Mutating a nanobody against ribosomal protein S18-alanine N-acetyltransferase

Target, ribosomal protein S18-alanine N-acetyltransferase from Succinimonas: MHTVREFDFEKDQERFFNRIVWIENSCYRFPWARQVIQETLEPSPVRKCFLLLEDDSLSGISFYDTVLDEASLNKLSIIPERQGHGLGGILLREGMRILREKYGVARFFLDVRESNVPARRLYVSQGFTECGIRKNYYHAPQGYENAILMERIFPDEHDG

Starting nanobody (both chains numbered sequentially): QVQLQESGGGLVQPGGSLRLSCAASGSISSGHTVGWYRQPPGKQREWVATILRSGGIVYADSVKGRFAISRDNAKNTVYLQMNDLKPEDTAVYYCNAYSGSFSSWGQGTQVTVSS

Backbone model:
């Protein structure tokens, strides 16, 4: 049984902070520092964080920046042993649903490493389309790697 | 790595104006969300304004209509124009550039509003 819900700093930080740091270090070659994670989880009108829970265990996390009807997905992580089971799609869909319903977001954007084929396939399967490239945006062991820009735009009910 | 430096702070009378700059060593104007924050004396850091990578802008209620954030891509610089300054705007002002790759803070610039 999985549940996706917004991170609540007062209720969740003590319980999940060390687990969130562990997820970041397990999923990324160039992880955010511990202090960056702490600052990102603090209450904010811009930053939003979503937890994916499997029977009370934290298996995934996503981070967004939001302004008006726009959101940018900054990270979406599933713990390594649970990857390949559709959980990334669940976290993305439910995170977007909450952002749309609670915060009025209609336009979603992201950057993804050009070489990250599994993530790019996930985003395409969730209705994102490629809309540009940022050259040499990501650090890589042998230099730099491009980012693929992707977007998903939900129609306003007044437009359609 | 992007390194950030704030400038433009100083002493100003109530009702006055200042323009803060957040200059970067790399490309922050088109690839990063940039926020301005402030830490009043003896208080916790509080959010002031943000400009998204897309150009979307949002302000804290306490500064709406008085402060304006803007971006100059050619100079890799984000500005905070502060008008109609009040004593309660006194703080160290920080900029933060943020993306999925990193988060970086500047060292801060002091703004003091006093008669």
């Amino acid at each position: 049984m999985h549940t996706v819900r917004e991170f609540d700093f007062e209720k969740d930080q003590e319980r999940f902070f060390n687990r969130i740091v562990w997820i970041e270090n397990s999923c990324y070659r160039f992880p955010w520092a511990r202090q960056v994670i702490q600052e990102t989880l603090e209450p904010s009108p811009v930053r939003k964080c979503f937890l994916l829970l499997e029977d009370d265990s934290l298996s995934g996390i996503s981070f967004y920046d939001t302004v008006l009807d726009e959101a940018s997905l900054n990270k979406l992580s599933i713990i390594p042993e649970r990857q390949g089971h559709g959980l990334g799609g669940i976290l993305l869909r439910e995170g977007m649903r909450i952002l749309r319903e609670k915060y009025g977001v209609a336009r979603f954007f992201l950057d993804v490493r050009e070489s990250n084929v599994p993530a790019r396939r996930l985003y395409v399967s969730q209705g994102f389309t490629e809309c540009g490239i940022r050259k040499n945006y990501y650090h890589a062991p042998q230099g730099y790697e491009n980012a693929i820009l992707m977007e998903r735009i939900f129609p306003d009910e007044h437009d359609g | 790595q992007v390194q950030l430096q704030e400038s433009g702070g100083g002493l100003v009378q109530p009702g006055g104006s200042l323009r803060l700059s957040c200059a970067a060593s790399g490309s922050i104007s088109s690839g990063h969300t940039v926020g301005w924050y402030r830490q009043p004396p003896g208080k916790q850091r509080e959010w002031v304004a943000t400009i998204l990578r897309s150009g979307g802008i949002v302000y804290a209620d306490s500064v709406k209509g008085r402060f304006a954030i803007s971006r100059d891509n050619a100079k890799n610089t984000v500005y905070l124009q502060m008008n109609d300054l009040k004593p309660e705007d006194t703080a160290v002002y920080y900029c933060n550039a943020y993306s999925g790759s990193f988060s970086s803070w500047g060292q801060g610039t002091q703004v003091t509003v006093s008669s």

All structures and binding effects here were computed, and none was measured.

Design 1. S103P, in CDR3, scored level with the starting nanobody, which remained the baseline. Serine had rested against target V36, whereas proline lay against target W32 in a somewhat different pose. Binder H32 picked up target Y137, but binder G31 and T33 lost hydrogen bonds to target Y137 and D65. The gains and losses may have cancelled.

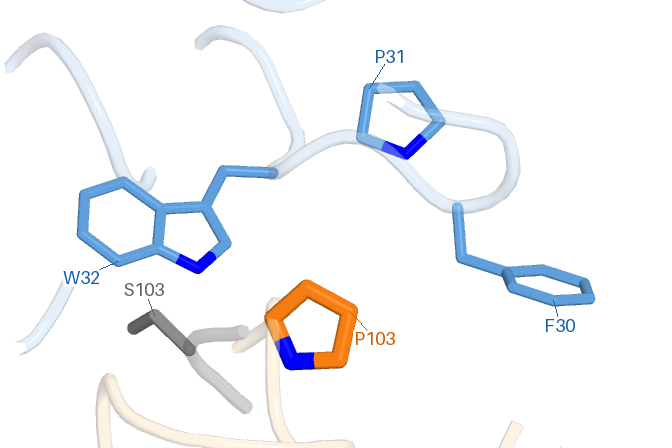
S103P near target F30, P31 and W32, with the old side chain gray, the new one orange and target residues blue. Each close-up shows one of several predicted models, with close polar atoms joined by dashes; only those that persist from model to model count as bonds in the text.

Design 2. G31L in CDR1, with Y98R and S99G in CDR3, gave a poorer predicted binder and was set aside. In the baseline, the G31 backbone had hydrogen-bonded to target Y137, Y98 had lain against target W32, D65 and N74, and S99 had only grazed the surface. The mutant could not be placed reliably, and no single mutation could be blamed.

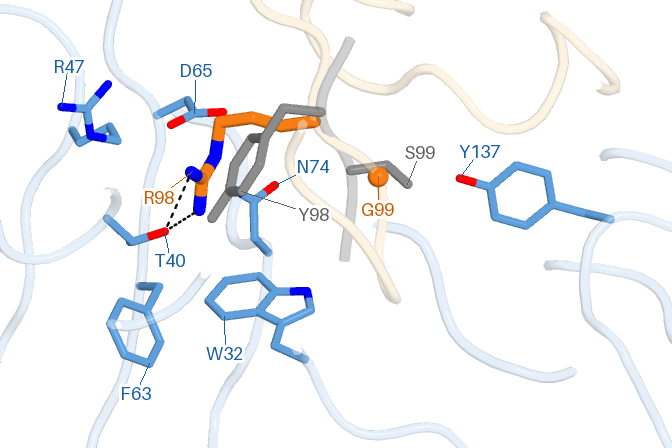
Y98R and S99G with target residues including W32, R47, D65, N74 and Y137.

Design 3. With Y98A alone, predicted binding was weaker, and the baseline stood. No dependable pose emerged. A methyl group presumably could not fill the space the tyrosine ring had occupied against target W32, D65 and N74.

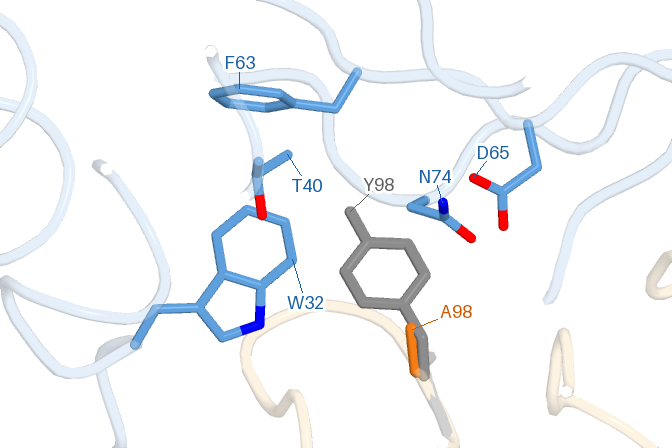
Y98A with target W32, T40, F63, D65 and N74.

Design 4. S99I, at the next CDR3 position, scored below the baseline and was dropped. Serine had only brushed target W32, N74 and Y137, so little direct contact was at stake. Branched isoleucine may have crowded the site or disturbed the loop, but the modelled complex was too uncertain to tell.

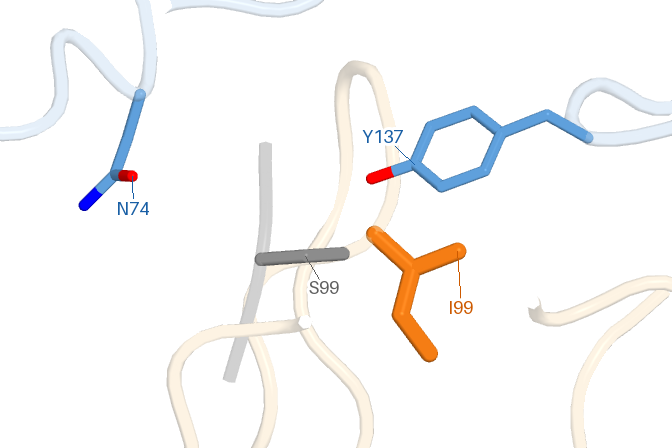
S99I beside target N74 and Y137.

Design 5. S103Y was predicted to bind more tightly and became the baseline. Serine had reached only V36 on the target helix. Tyrosine kept that contact, extended to E39 and T40, and hydrogen-bonded to E39. A large ring with a polar tip seemed to suit this partly nonpolar, partly polar surface, covering ground that neither serine nor proline had.

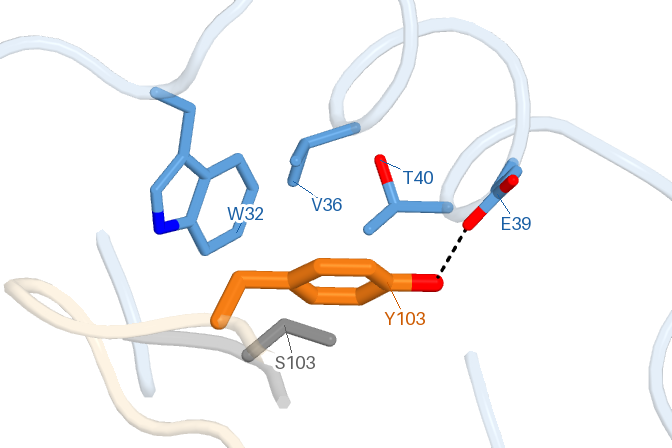
S103Y with target W32, V36, E39 and T40.

Design 6. L52S, in CDR2, scored far above the baseline and replaced it. Leucine had sat against target V67 and the acidic D65 and E70. Serine still touched V67 and added a hydrogen bond to E70, so a small hydroxyl probably suited the carboxylates better than hydrocarbon bulk. Next door, binder R53 gained a hydrogen bond to target S72 and contact with F109, while losing its bond to the L73 backbone. In CDR1, the G31 backbone switched from target Y137 to R134, which S30 released.

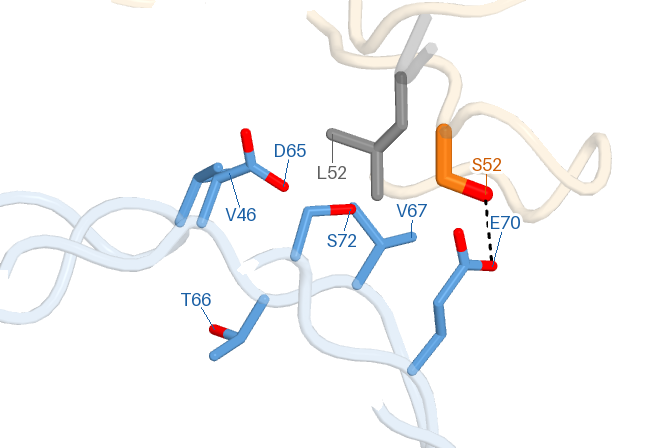
L52S with target residues including D65, V67, E70 and S72.

Design 7. G31L, this time alone, made a better predicted binder and was carried forward. The glycine's backbone bond to target R134 disappeared, and leucine found no lasting partner, so local contacts did not explain the gain. CDR3 did rearrange: Y98, G100 and S101 formed hydrogen bonds with target N74, Y137 and W32, respectively. Meanwhile Y98 left target W32, G100 left N74, and Y103 lost its bond to E39. Leucine may have acted indirectly by restricting a flexible loop.

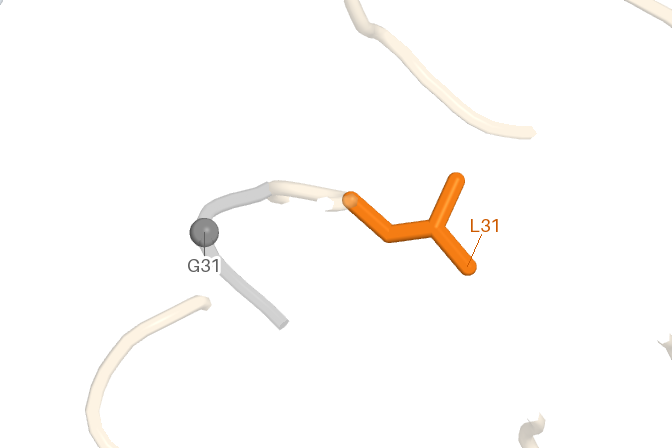
G31L, with no target residue near enough to be drawn.

Design 8. S54D and I57F in CDR2, together with Y98D, made predicted binding much weaker and were discarded. S54 had hydrogen-bonded to target E70, I57 had skimmed V67 and L68, and Y98 had rested on N74 and bonded to its backbone. No trustworthy pose was found. The new aspartates could have been repelled by target E70 and D65, though the individual effects were not separated.

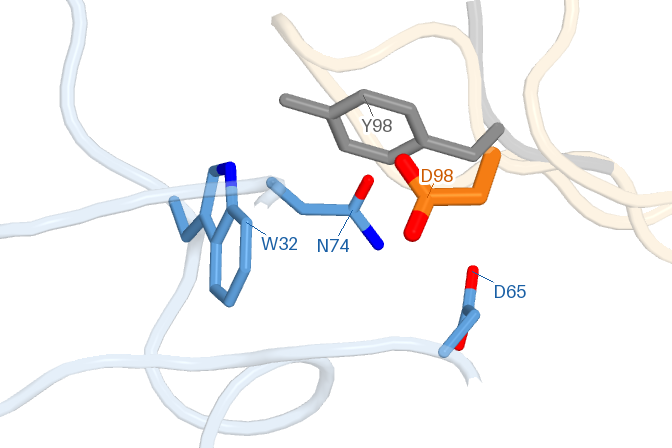
Y98D with target W32, D65 and N74.

Design 9. G100S, in CDR3, scored below the baseline and was not kept. Glycine's backbone had hydrogen-bonded to target Y137, whereas serine bonded to Y138. Binder Y98 gained target W32, R47 and D65 but lost its bond to the N74 backbone, while binder S101 and F102 lost their holds on target W32 and F30. The loop may have needed glycine's backbone freedom to seat its neighbours.

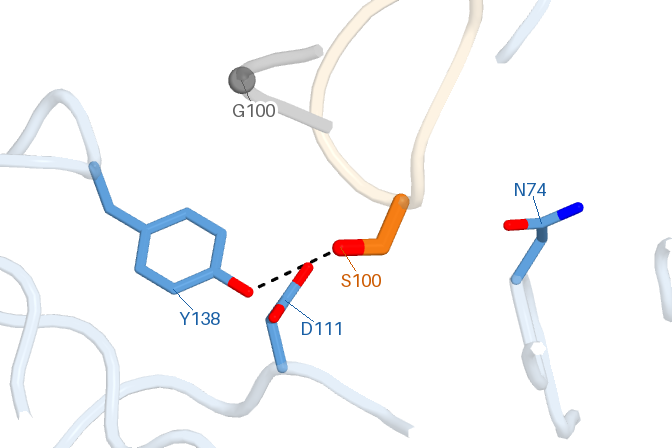
G100S with target N74, D111 and Y138.

Design 10. S101A, also in CDR3, was predicted to bind more weakly, leaving the baseline unchanged. Alanine kept the backbone bond to target W32 but lacked serine's contact with Y138. Binder Y98 again traded its N74 backbone bond for contact with target W32 and D65. F102 also came off target W32, and Y103 lost a hydrogen bond to D65. This wider disturbance may have mattered more than the missing hydroxyl.

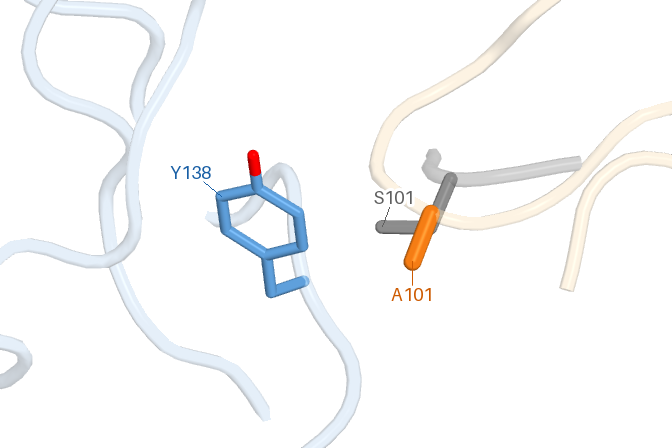
S101A beside target Y138.

Design 11. S29I in CDR1, V58A in CDR2 and S101D in CDR3 produced a far poorer predicted binder, which was rejected. I29 lost serine's contact and hydrogen bond with target Y137. A58 only grazed target V67, where valine had covered V67 and L68. D101 exchanged target W32 and Y138 for a salt bridge with R113. The nanobody sat differently, and binder R53 and F102 left target F109 and F30. The new salt bridge apparently did not offset the combined losses.

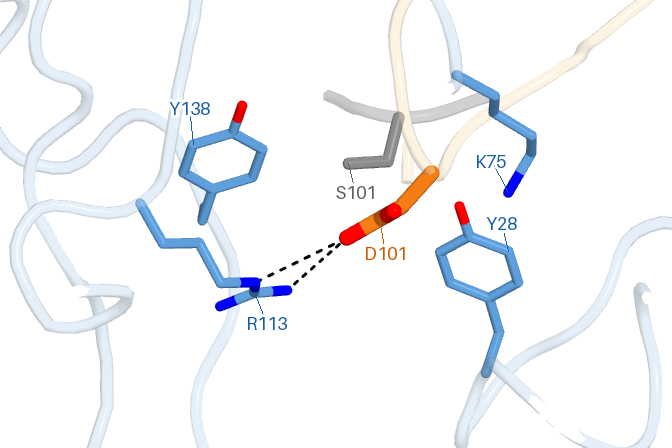
S101D with target Y28, K75, R113 and Y138.

Design 12. With S29V, G56R in CDR2 and S101G, predicted binding was stronger, and this became the baseline. V29 gave up target Y137, and G101 lost Y138 while keeping the backbone bond to W32, so neither lost contact was indispensable. G56 had hardly reached the target, but arginine lay along V67 and E70 and formed a salt bridge with D69, despite the nearby positive charge of target R107. Binder Y103 also gained contact with target T40. Arginine's fit to the acidic patch was a plausible cause, but G56R was never tested alone.

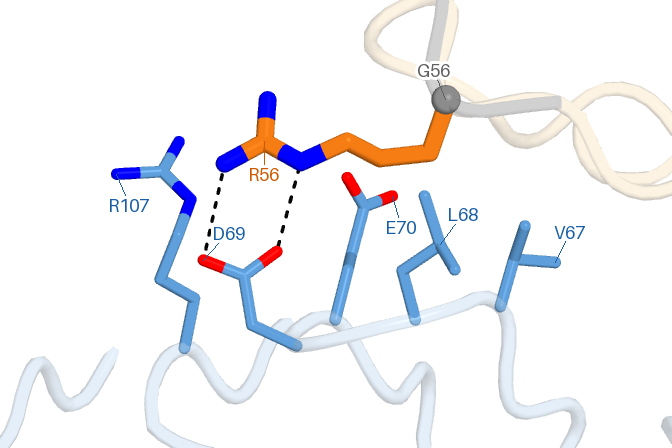
G56R with target V67, L68, D69, E70 and R107.

Design 13. S27G in CDR1, with Y98S and Y103D, scored far below the baseline and was abandoned. G27 lost serine's hydrogen bond to target Y144. S98 bonded to target R47 and D65 instead of N74. Y103 had by now spanned target W32, V36, T40, R47 and D65, with hydrogen bonds to D65 and N74; aspartate offered only contact with W32 and a salt bridge with R47. The new polar interactions probably could not replace the surface the rings had covered, though S27G may also have contributed.

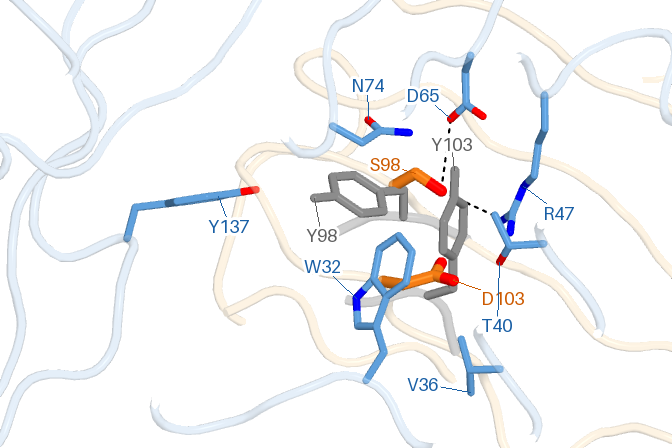
Y103D and Y98S with target residues including W32, V36, T40, R47, D65 and N74.

Design 14. S27M and T33S in CDR1, with R53Y in CDR2, were predicted to bind much more weakly and were not retained. M27 and S33 made no stable target contact, forfeiting hydrogen bonds to Y144 and D65. Y53 still touched target F109 but lacked arginine's salt bridge with D111 and hydrogen bond to S72. Binder H32 also lost its bonds to target D111 and R134. Removing a positive charge near R134 seemingly did not compensate for this thinned polar network, though the damage could not be assigned to one mutation.

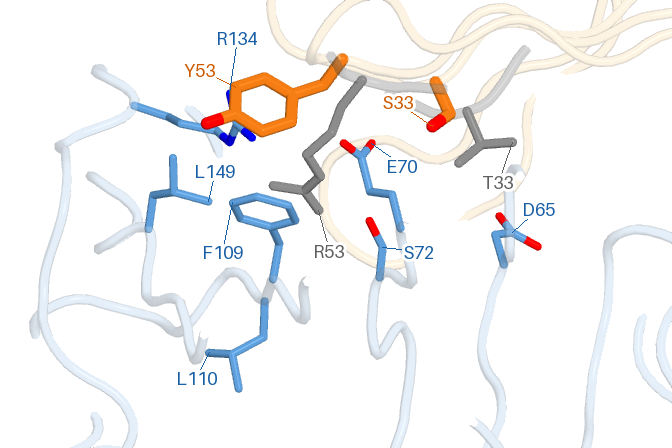
R53Y and T33S with target residues including D65, E70, S72, F109 and R134.

Design 15. I57L, in CDR2, left predicted binding essentially unchanged, and the baseline was kept. Both isomers made only glancing contact with target V67 and L68, as expected at a peripheral position. Binder R56 and Y98 gained target L68 and W32, while binder H32 lost its bond to target R134.

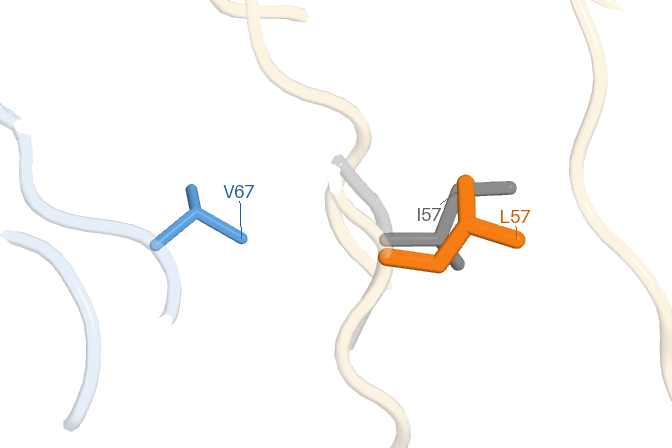
I57L beside target V67.

The best overall was design 12, carrying S29V, G31L, L52S, G56R, S101G and S103Y. It scored far above the starting nanobody, and its interface was predicted with confidence.

Final nanobody: QVQLQESGGGLVQPGGSLRLSCAASGSIVSLHTVGWYRQPPGKQREWVATISRSGRIVYADSVKGRFAISRDNAKNTVYLQMNDLKPEDTAVYYCNAYSGGFYSWGQGTQVTVSS

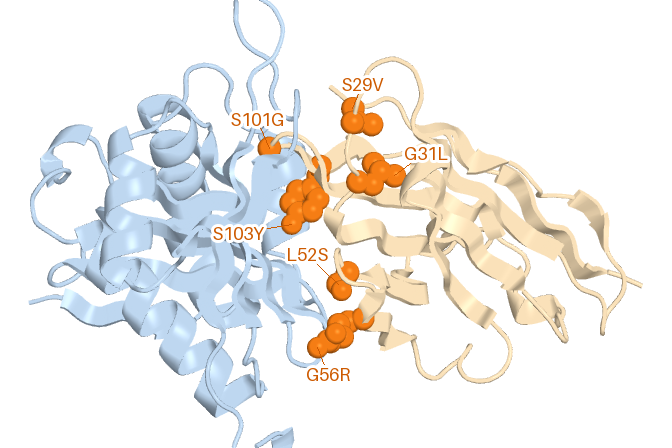
The final complex, with the target pale blue, the nanobody pale orange and side chains that differ from the start as orange spheres.

Against this target, the predictions favored tyrosines at binder positions 98 and 103, covering the surface from target N74 and D65 to W32, V36 and T40. Between them, they favored a flexible G100 and backbone hydrogen bonds to target Y137 and W32. At target D69 and E70, they favored hydroxyls and positive charge from CDR2: most clearly S52, along with S54 and, less certainly, R56.

Other modelled contacts looked worth preserving, though none was tested alone. Binder R53 and H32 engaged target D111, T33 bonded to D65, and S27 bonded to Y144. Binder V58 covered target V67 and L68, F102 covered F30 and W32, and framework W47 covered P45 and V46. Leucine was preferred to glycine at binder position 31 without a steady contact of its own.

The predictions argued against leucine at 52, alanine at 98 or 101, isoleucine at 99 and serine at 100. Every design that removed Y98 or introduced aspartate was a poorer predicted binder, even when it gained a salt bridge, although the aspartates always came with other mutations.